# Mutations of a nanobody against a ribbon-helix-helix protein

The starting design was a 125-residue nanobody (VHH) directed at a ribbon-helix-helix domain-containing protein from Alphaproteobacteria. All structures and binding outcomes were computed, and none was measured. Residues are numbered sequentially along each chain, without an antibody numbering scheme.

Target sequence: MTRPTPIPDAGEANGAQAMRKRSVVIAGHRTSVSLETAFWAGLKEIAEQRGLSVNRLVETIDAARGTNLSSAIRVFVLQCYKGETAKN

Starting design: DVQLVESGGGLVQPGGSLRLSCAASGRTDGIALIGWFRQAPGKAREFVVAIWSDGITLDAVSLEGRFTISRDNAKNTVYLQINSLRPEDTAVYYCASLSRESEDDSNYDDLFDYWGQGTLVTVSS

Co-folded model of the target and the binder:
């Protein structure tokens, strides 16, 4: 037992699943949001496609949510990618 | 600039249905998101539903799917179908749009760039 691999708390073996905390401004208040790196990347891509900043996009999601913000963002990102594949 | 004009409001009975229209004019090719808010007397304005330019909808979860948005691109018009109306749905309904590449705004009430004048829906009981 001589090979300590990068441990899960190091994040390198699970880069896309690594949690990242970022600040966004919603309704004039700074709020922290934690999401897996893959979801931050998805948000950035969707925001670029729609001509919005990530902050503005998160504000639209916040306006509609019925659950905590991180969960609402994940569902939104999933819906966008499902919608793109369904259009083809 | 974008102009939004709502129509279709009126008096309806509980359990009934109503379709509202929002006609968009001006620089409509820059609209990223368009949809509906409502404001009941004495309450804060509440998000209802919106549709992205790519057709994906953004629904307020609290309204449990009784509100359906659709769009007619040829007429630059979005519609709000309201089903199973309840007295608590009584409100002024506003159409609103968010333009591409708008500046960030820290005020939640300023998220959408353009607003219509509103159309009143009254659900009698």

The nanobody sat against a largely helical surface. In CDR2, Trp52 lay against target Arg50, Leu52, Leu57, Thr60 and Phe76, while Asp54 formed a salt bridge with target Arg50. Framework residues Phe47 and Val61 covered the target from Ala63 to Gly66. CDR3 ran past target Gly51, Ser53 and Arg56 to the loop at Ala27 and Gly28. Each mutant was compared with the working design, the best obtained up to that point.

## Ser102Thr + Glu103Arg + Ser106Pro + Leu111Ser

Binding was evaluated for these CDR3 mutations, which were predicted to hurt it severely. No reliable complex emerged. Leu111 had rested on target Arg56, Glu59 and Thr60, a surface serine is probably too small to cover. Proline may also have disturbed the backbone hydrogen bond from position 106 to target Gly28.

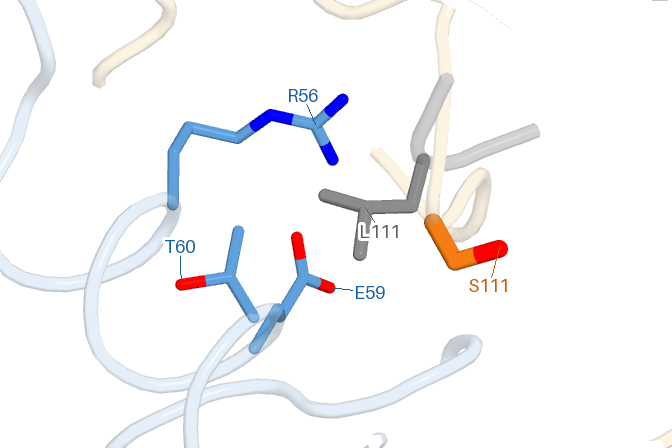
Leu111Ser beside target Arg56, Glu59 and Thr60, with the old side chain gray, the new one orange and target residues blue. Only one of the repeated predictions is pictured each time, with dashes for its possible hydrogen bonds; the text counts only contacts that most of the models share.

## Trp52Tyr + Leu111His

This pair gave a binder predicted to be far looser than the working design. Its placement was uncertain. Both mutations put polar groups at packing positions, which may have been costly, but their effects could not be separated.

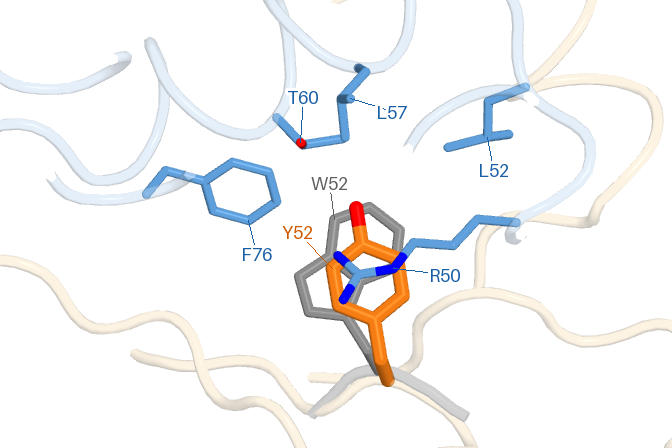
Trp52Tyr overlaid on the earlier pose, with target Arg50, Leu52, Leu57, Thr60 and Phe76.

## Trp52Gln + Asp54Gln + Asn107Arg + Leu111Asp

With these mutations, modelled binding dropped sharply. No dependable pose remained. The mutant lacked the aromatic ring at 52 and the charge that paired with target Arg50, and Asp111 would have placed an acid near target Glu59.

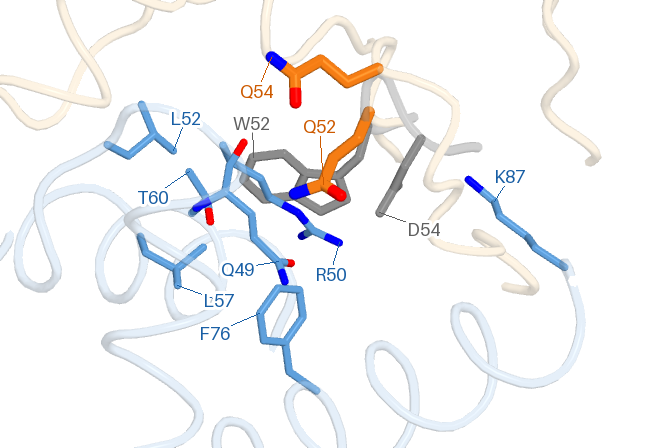
Trp52Gln + Asp54Gln overlaid on the earlier pose, with target residues including Arg50, Leu57 and Phe76.

## Trp52Phe + Tyr108Gly

The prediction for this pair was a gain in binding. Phe52 kept target Arg50, Leu57 and Phe76 but released Leu52 and Thr60, suggesting that a smaller nonpolar ring sufficed. Gly108 gave up the tyrosine's packing on target Ala27 and Ala63. Elsewhere, binder Ala32 reached target Leu52, and the binder's Thr57 backbone hydrogen-bonded to target Gln79. Neither mutation could be credited alone, and both entered the working design.

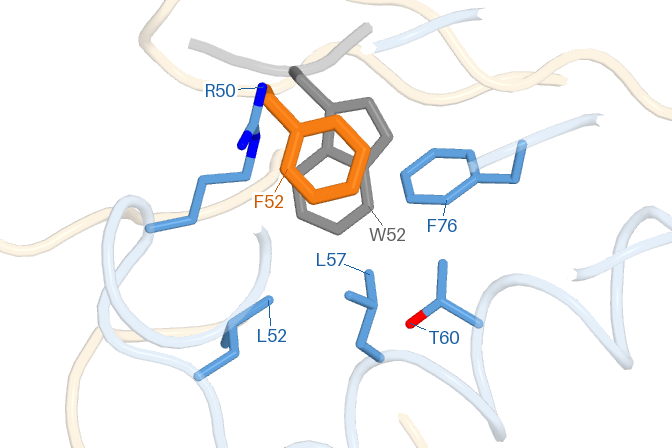
Trp52Phe with target Arg50, Leu52, Leu57, Thr60 and Phe76.

## Asn107Ser

This CDR3 mutation neither helped nor hurt predicted binding. Neither side chain touched the target consistently, and asparagine was retained.

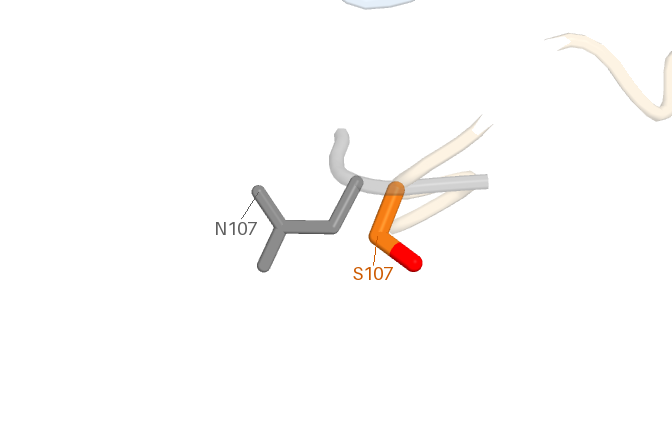
Asn107Ser, with no target residue near enough to draw.

## Leu58Val + Ser99Gly

This mutant was computed to bind more loosely than the working design. In CDR2, Leu58 had touched target Thr60, Ile61, Ala64 and Phe76; the shorter valine missed Ile61 and Ala64. Reduced nonpolar coverage was a plausible cause, although Gly99, which like serine only grazed target Leu52, may have made CDR3 more flexible.

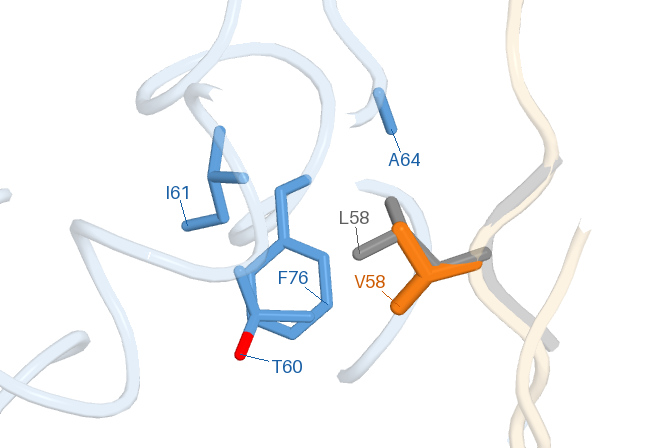
Leu58Val with target Thr60, Ile61, Ala64 and Phe76.

## Phe52Tyr + Arg100Lys + Ser102Arg + Asp105Asn

Modelled binding fell steeply with these mutations. The binder could not be placed reliably. Tyrosine again brought a hydroxyl to the site at target Leu57 and Phe76, while the changes at 102 and 105 made CDR3 more positive near target Arg56. Either could have contributed.

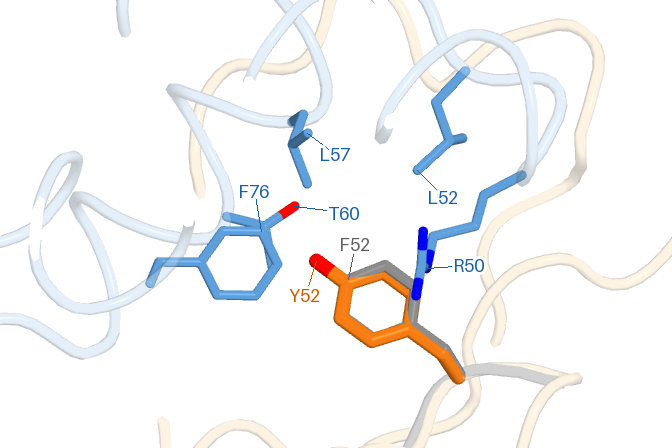
Phe52Tyr overlaid on the earlier pose, with target Arg50, Leu52, Leu57, Thr60 and Phe76.

## Arg100Lys

The prediction for Arg100Lys alone was no change in binding. Lysine preserved the charge and the packing on target Gly51, so it probably did not explain the preceding loss. It was not adopted.

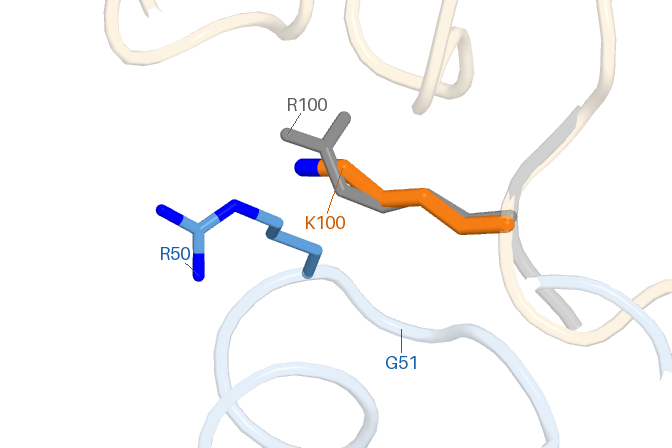
Arg100Lys with target Arg50 and Gly51.

## Ile56Phe + Leu98Gln

Evaluation of this pair indicated that it helped computed binding. In CDR2, Ile56 had reached only target Cys80, whereas the broad phenylalanine ring also covered Arg50, Phe76 and Gln79. In CDR3, Gln98 stayed against target Leu52 and added a hydrogen bond to Thr60. These additions apparently outweighed losses at binder Leu33, Thr57 and Glu103, and both mutations were carried forward.

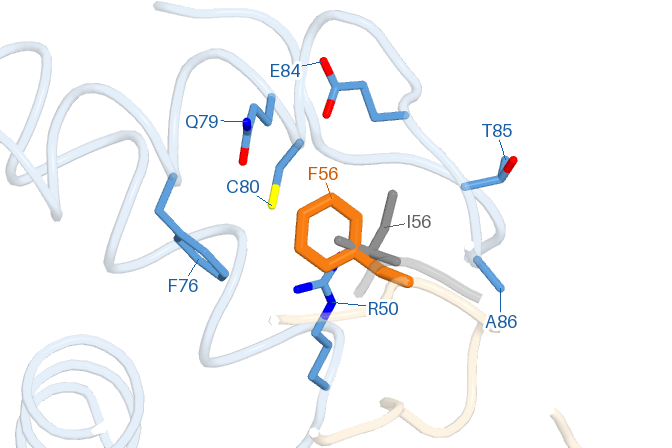
Ile56Phe with target residues including Arg50, Phe76, Gln79 and Cys80.

## Ala32Lys + Asp59Val + Arg100Tyr + Leu111Lys

The resulting binder was expected to be much looser than the working design. No credible pose was found. Long, charged lysines may have fitted poorly at position 32, against target Leu52, and at 111, beside target Arg56.

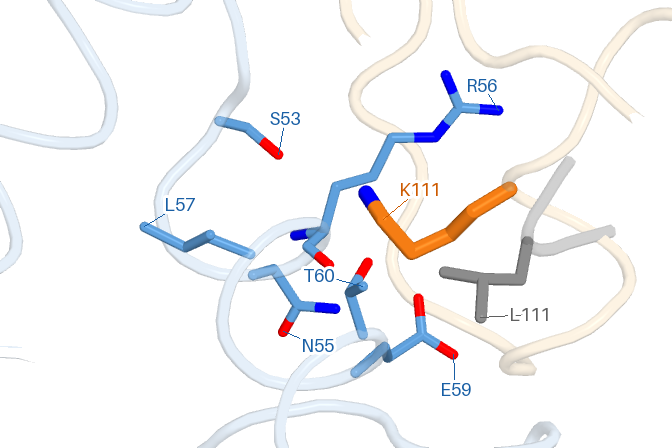
Leu111Lys overlaid on the earlier pose, with target residues including Arg56, Glu59 and Thr60.

## Glu101Asn + Asn107Ser

With this pair, modelled binding held steady. Asn101 lost the glutamate's hydrogen bond to target Ser53 but kept the backbone pairing with Gly51, which needs no particular side chain. Ser107 made no lasting contact, and the working design stood.

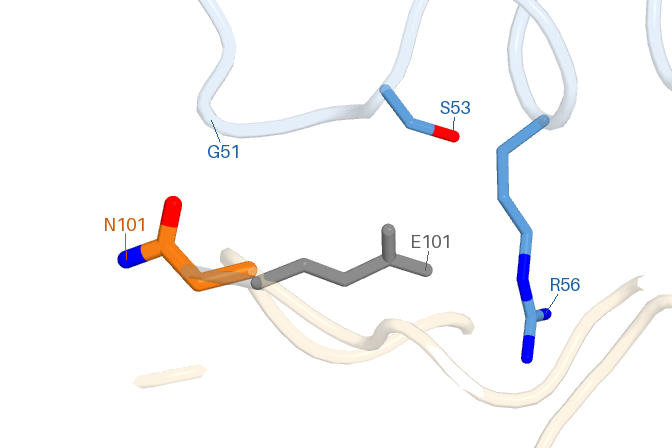
Glu101Asn with target Gly51, Ser53 and Arg56.

## Phe56Glu + Asp59Ile

The prediction here was a large loss of binding. The complex was not confidently defined. Asp59 had only brushed target Ala64, so replacing the ring against target Phe76 and Cys80 with a charge was the likelier, though unproven, cause.

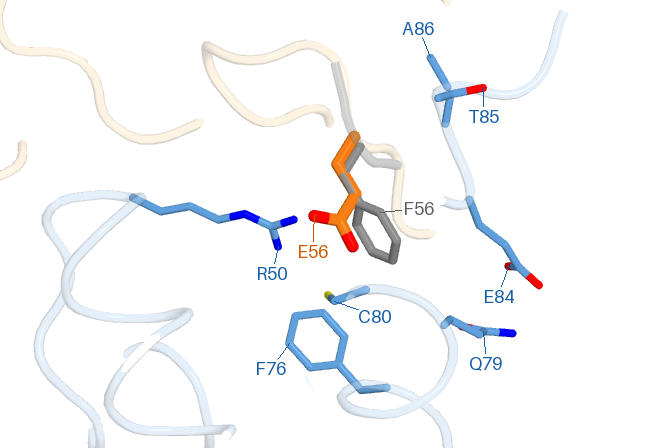
Phe56Glu overlaid on the earlier pose, with target residues including Arg50, Phe76, Gln79 and Cys80.

## Phe56Ile + Asn107Asp

These mutations hurt predicted binding. The restored isoleucine again reached only target Cys80, while position 107 remained out of steady contact. This supported a contribution from the ring at 56, although the added charge could not be excluded.

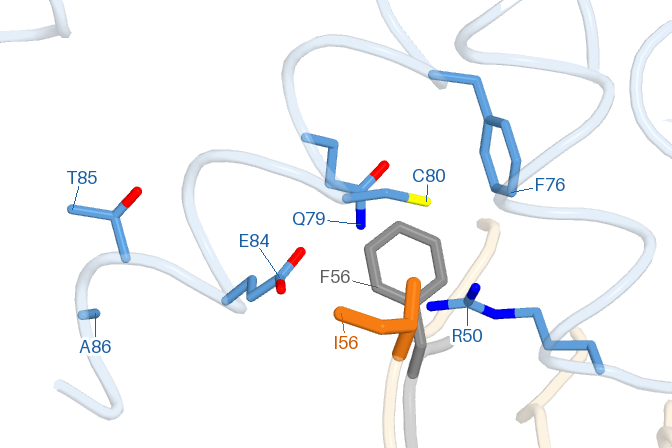
Phe56Ile with target residues including Arg50, Phe76, Gln79 and Cys80.

## Arg100Lys + Glu103Asp

This mutant was computed to bind on a par with the working design. Lys100 kept target Gly51 but lost a hydrogen bond to the target Arg50 backbone, at no evident cost. Neither acid at 103 engaged the target steadily, and the pair was set aside.

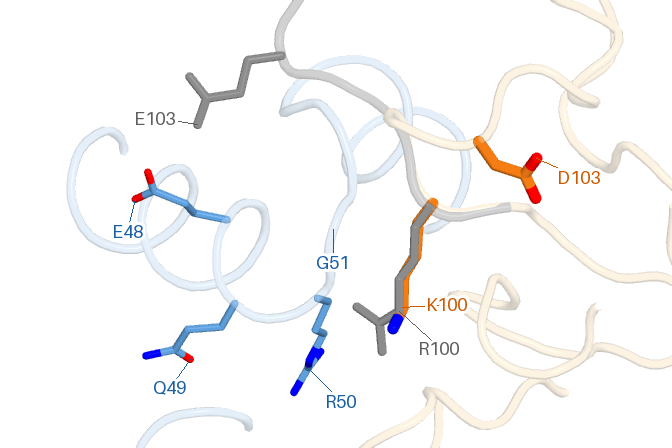
Arg100Lys + Glu103Asp with target Glu48, Gln49, Arg50 and Gly51.

## Asn107Ser with Phe56 and Gln98 present

In this background, Asn107Ser left modelled binding level. The position still had no persistent target partner, and asparagine stayed.

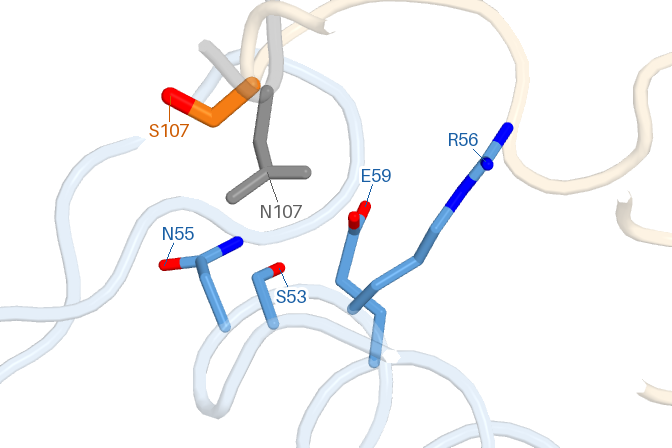
Asn107Ser with target Ser53, Asn55, Arg56 and Glu59.

## Phe112Tyr

The prediction for this CDR3 mutation was a gain in binding. Phenylalanine had grazed target Arg56 and tyrosine grazed Thr60, which explained little. Neighboring Leu111 regained packing on target Arg56, so the benefit may have been indirect. Tyr112 joined the working design.

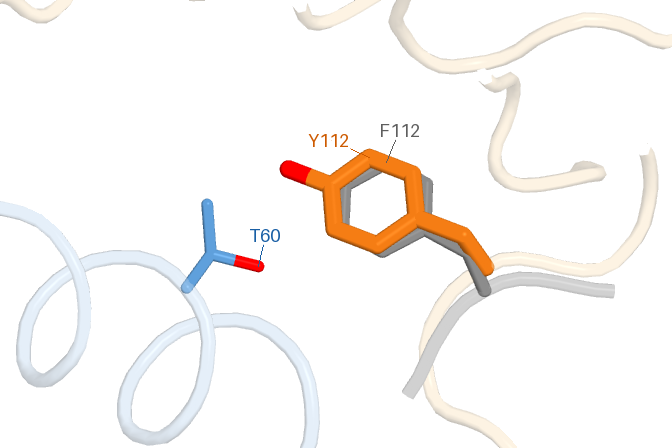
Phe112Tyr with target Thr60.

## Phe56Trp + Leu111Lys

This pair was predicted to hurt binding greatly. Trp56 kept target Arg50, Gln79 and Cys80 but lost Phe76. Lys111 gave up the leucine's packing on target Arg56 and Glu59 and its backbone hydrogen bond to Arg56, perhaps through charge repulsion. Binder Gln98 and Arg100 also lost hydrogen bonds. Blame could not be assigned to either mutation alone.

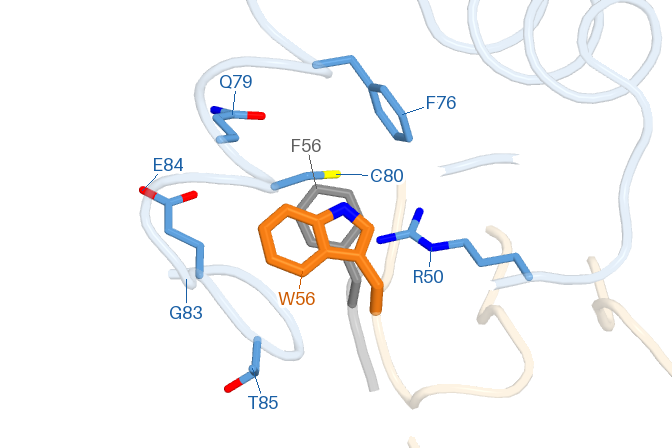
Phe56Trp with target residues including Arg50, Phe76, Gln79 and Cys80.

## Ser99Ile + Arg100Lys + Glu101Asn + Asn107Ser

These mutations gave a binder predicted to be tighter than the working design. The contacts did not explain why. Ile99, Lys100 and Ser107 touched the target only lightly, and Asn101 kept the backbone bond to target Gly51 while losing a salt bridge to Arg56 and bonds to Ser53. Only Ser99Ile had not appeared in a neutral mutant, but it was never isolated. All four were kept.

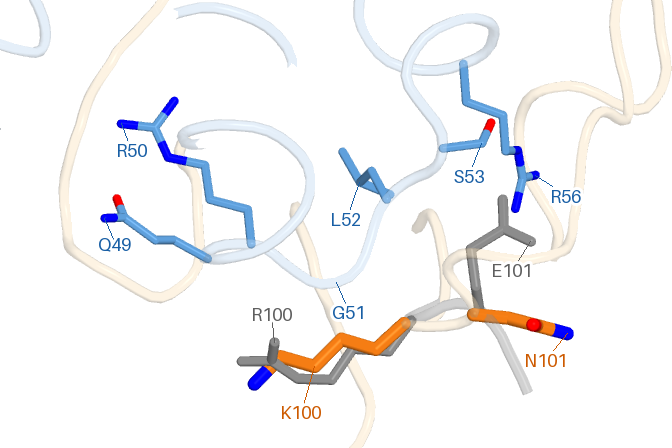
Glu101Asn + Arg100Lys with target residues including Arg50, Gly51, Ser53 and Arg56.

## The resulting design

The best design carried Trp52Phe + Ile56Phe + Leu98Gln + Ser99Ile + Arg100Lys + Glu101Asn + Asn107Ser + Tyr108Gly + Phe112Tyr. It had a confidently modelled interface and was predicted to bind far better than the starting design.

Final sequence: DVQLVESGGGLVQPGGSLRLSCAASGRTDGIALIGWFRQAPGKAREFVVAIFSDGFTLDAVSLEGRFTISRDNAKNTVYLQINSLRPEDTAVYYCASQIKNSEDDSSGDDLYDYWGQGTLVTVSS

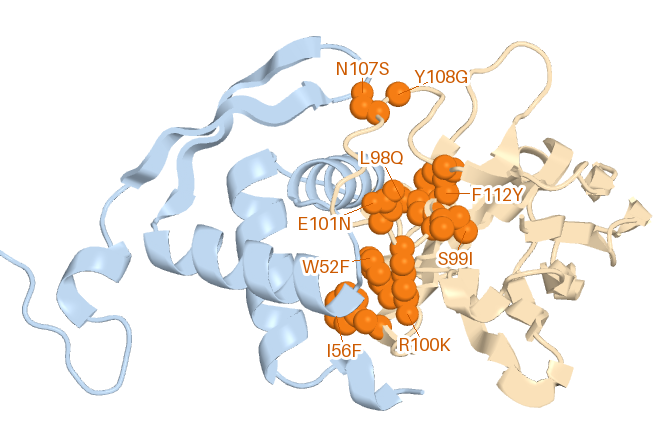
The final complex, with the target pale blue, the binder pale orange and mutated side chains as orange spheres.

## What the target wants from a binder

The predictions favored phenylalanine at binder positions 52 and 56, together covering target Arg50, Leu57, Phe76, Gln79 and Cys80, with Asp54 pairing with Arg50. They also favored leucine at 58, against target Thr60 and Ala64, and at 111, against target Arg56 and Glu59. Framework Phe47 and Val61, never varied, extended the interface around target Ala64.

In CDR3, the favored design had Gln98 bonded to target Thr60, Asn101 paired with the target Gly51 backbone, and tyrosine at 112. Its Asp104 and Asp113 formed salt bridges with target Arg56. Positions 100, 103 and 107 tolerated conservative changes.

The predictions argued against tyrosine or glutamine at 52, departures from phenylalanine at 56, shortening Leu58, and polar or charged replacements for Leu111. Each of these was tested only alongside other mutations, so the individual costs remained inferences.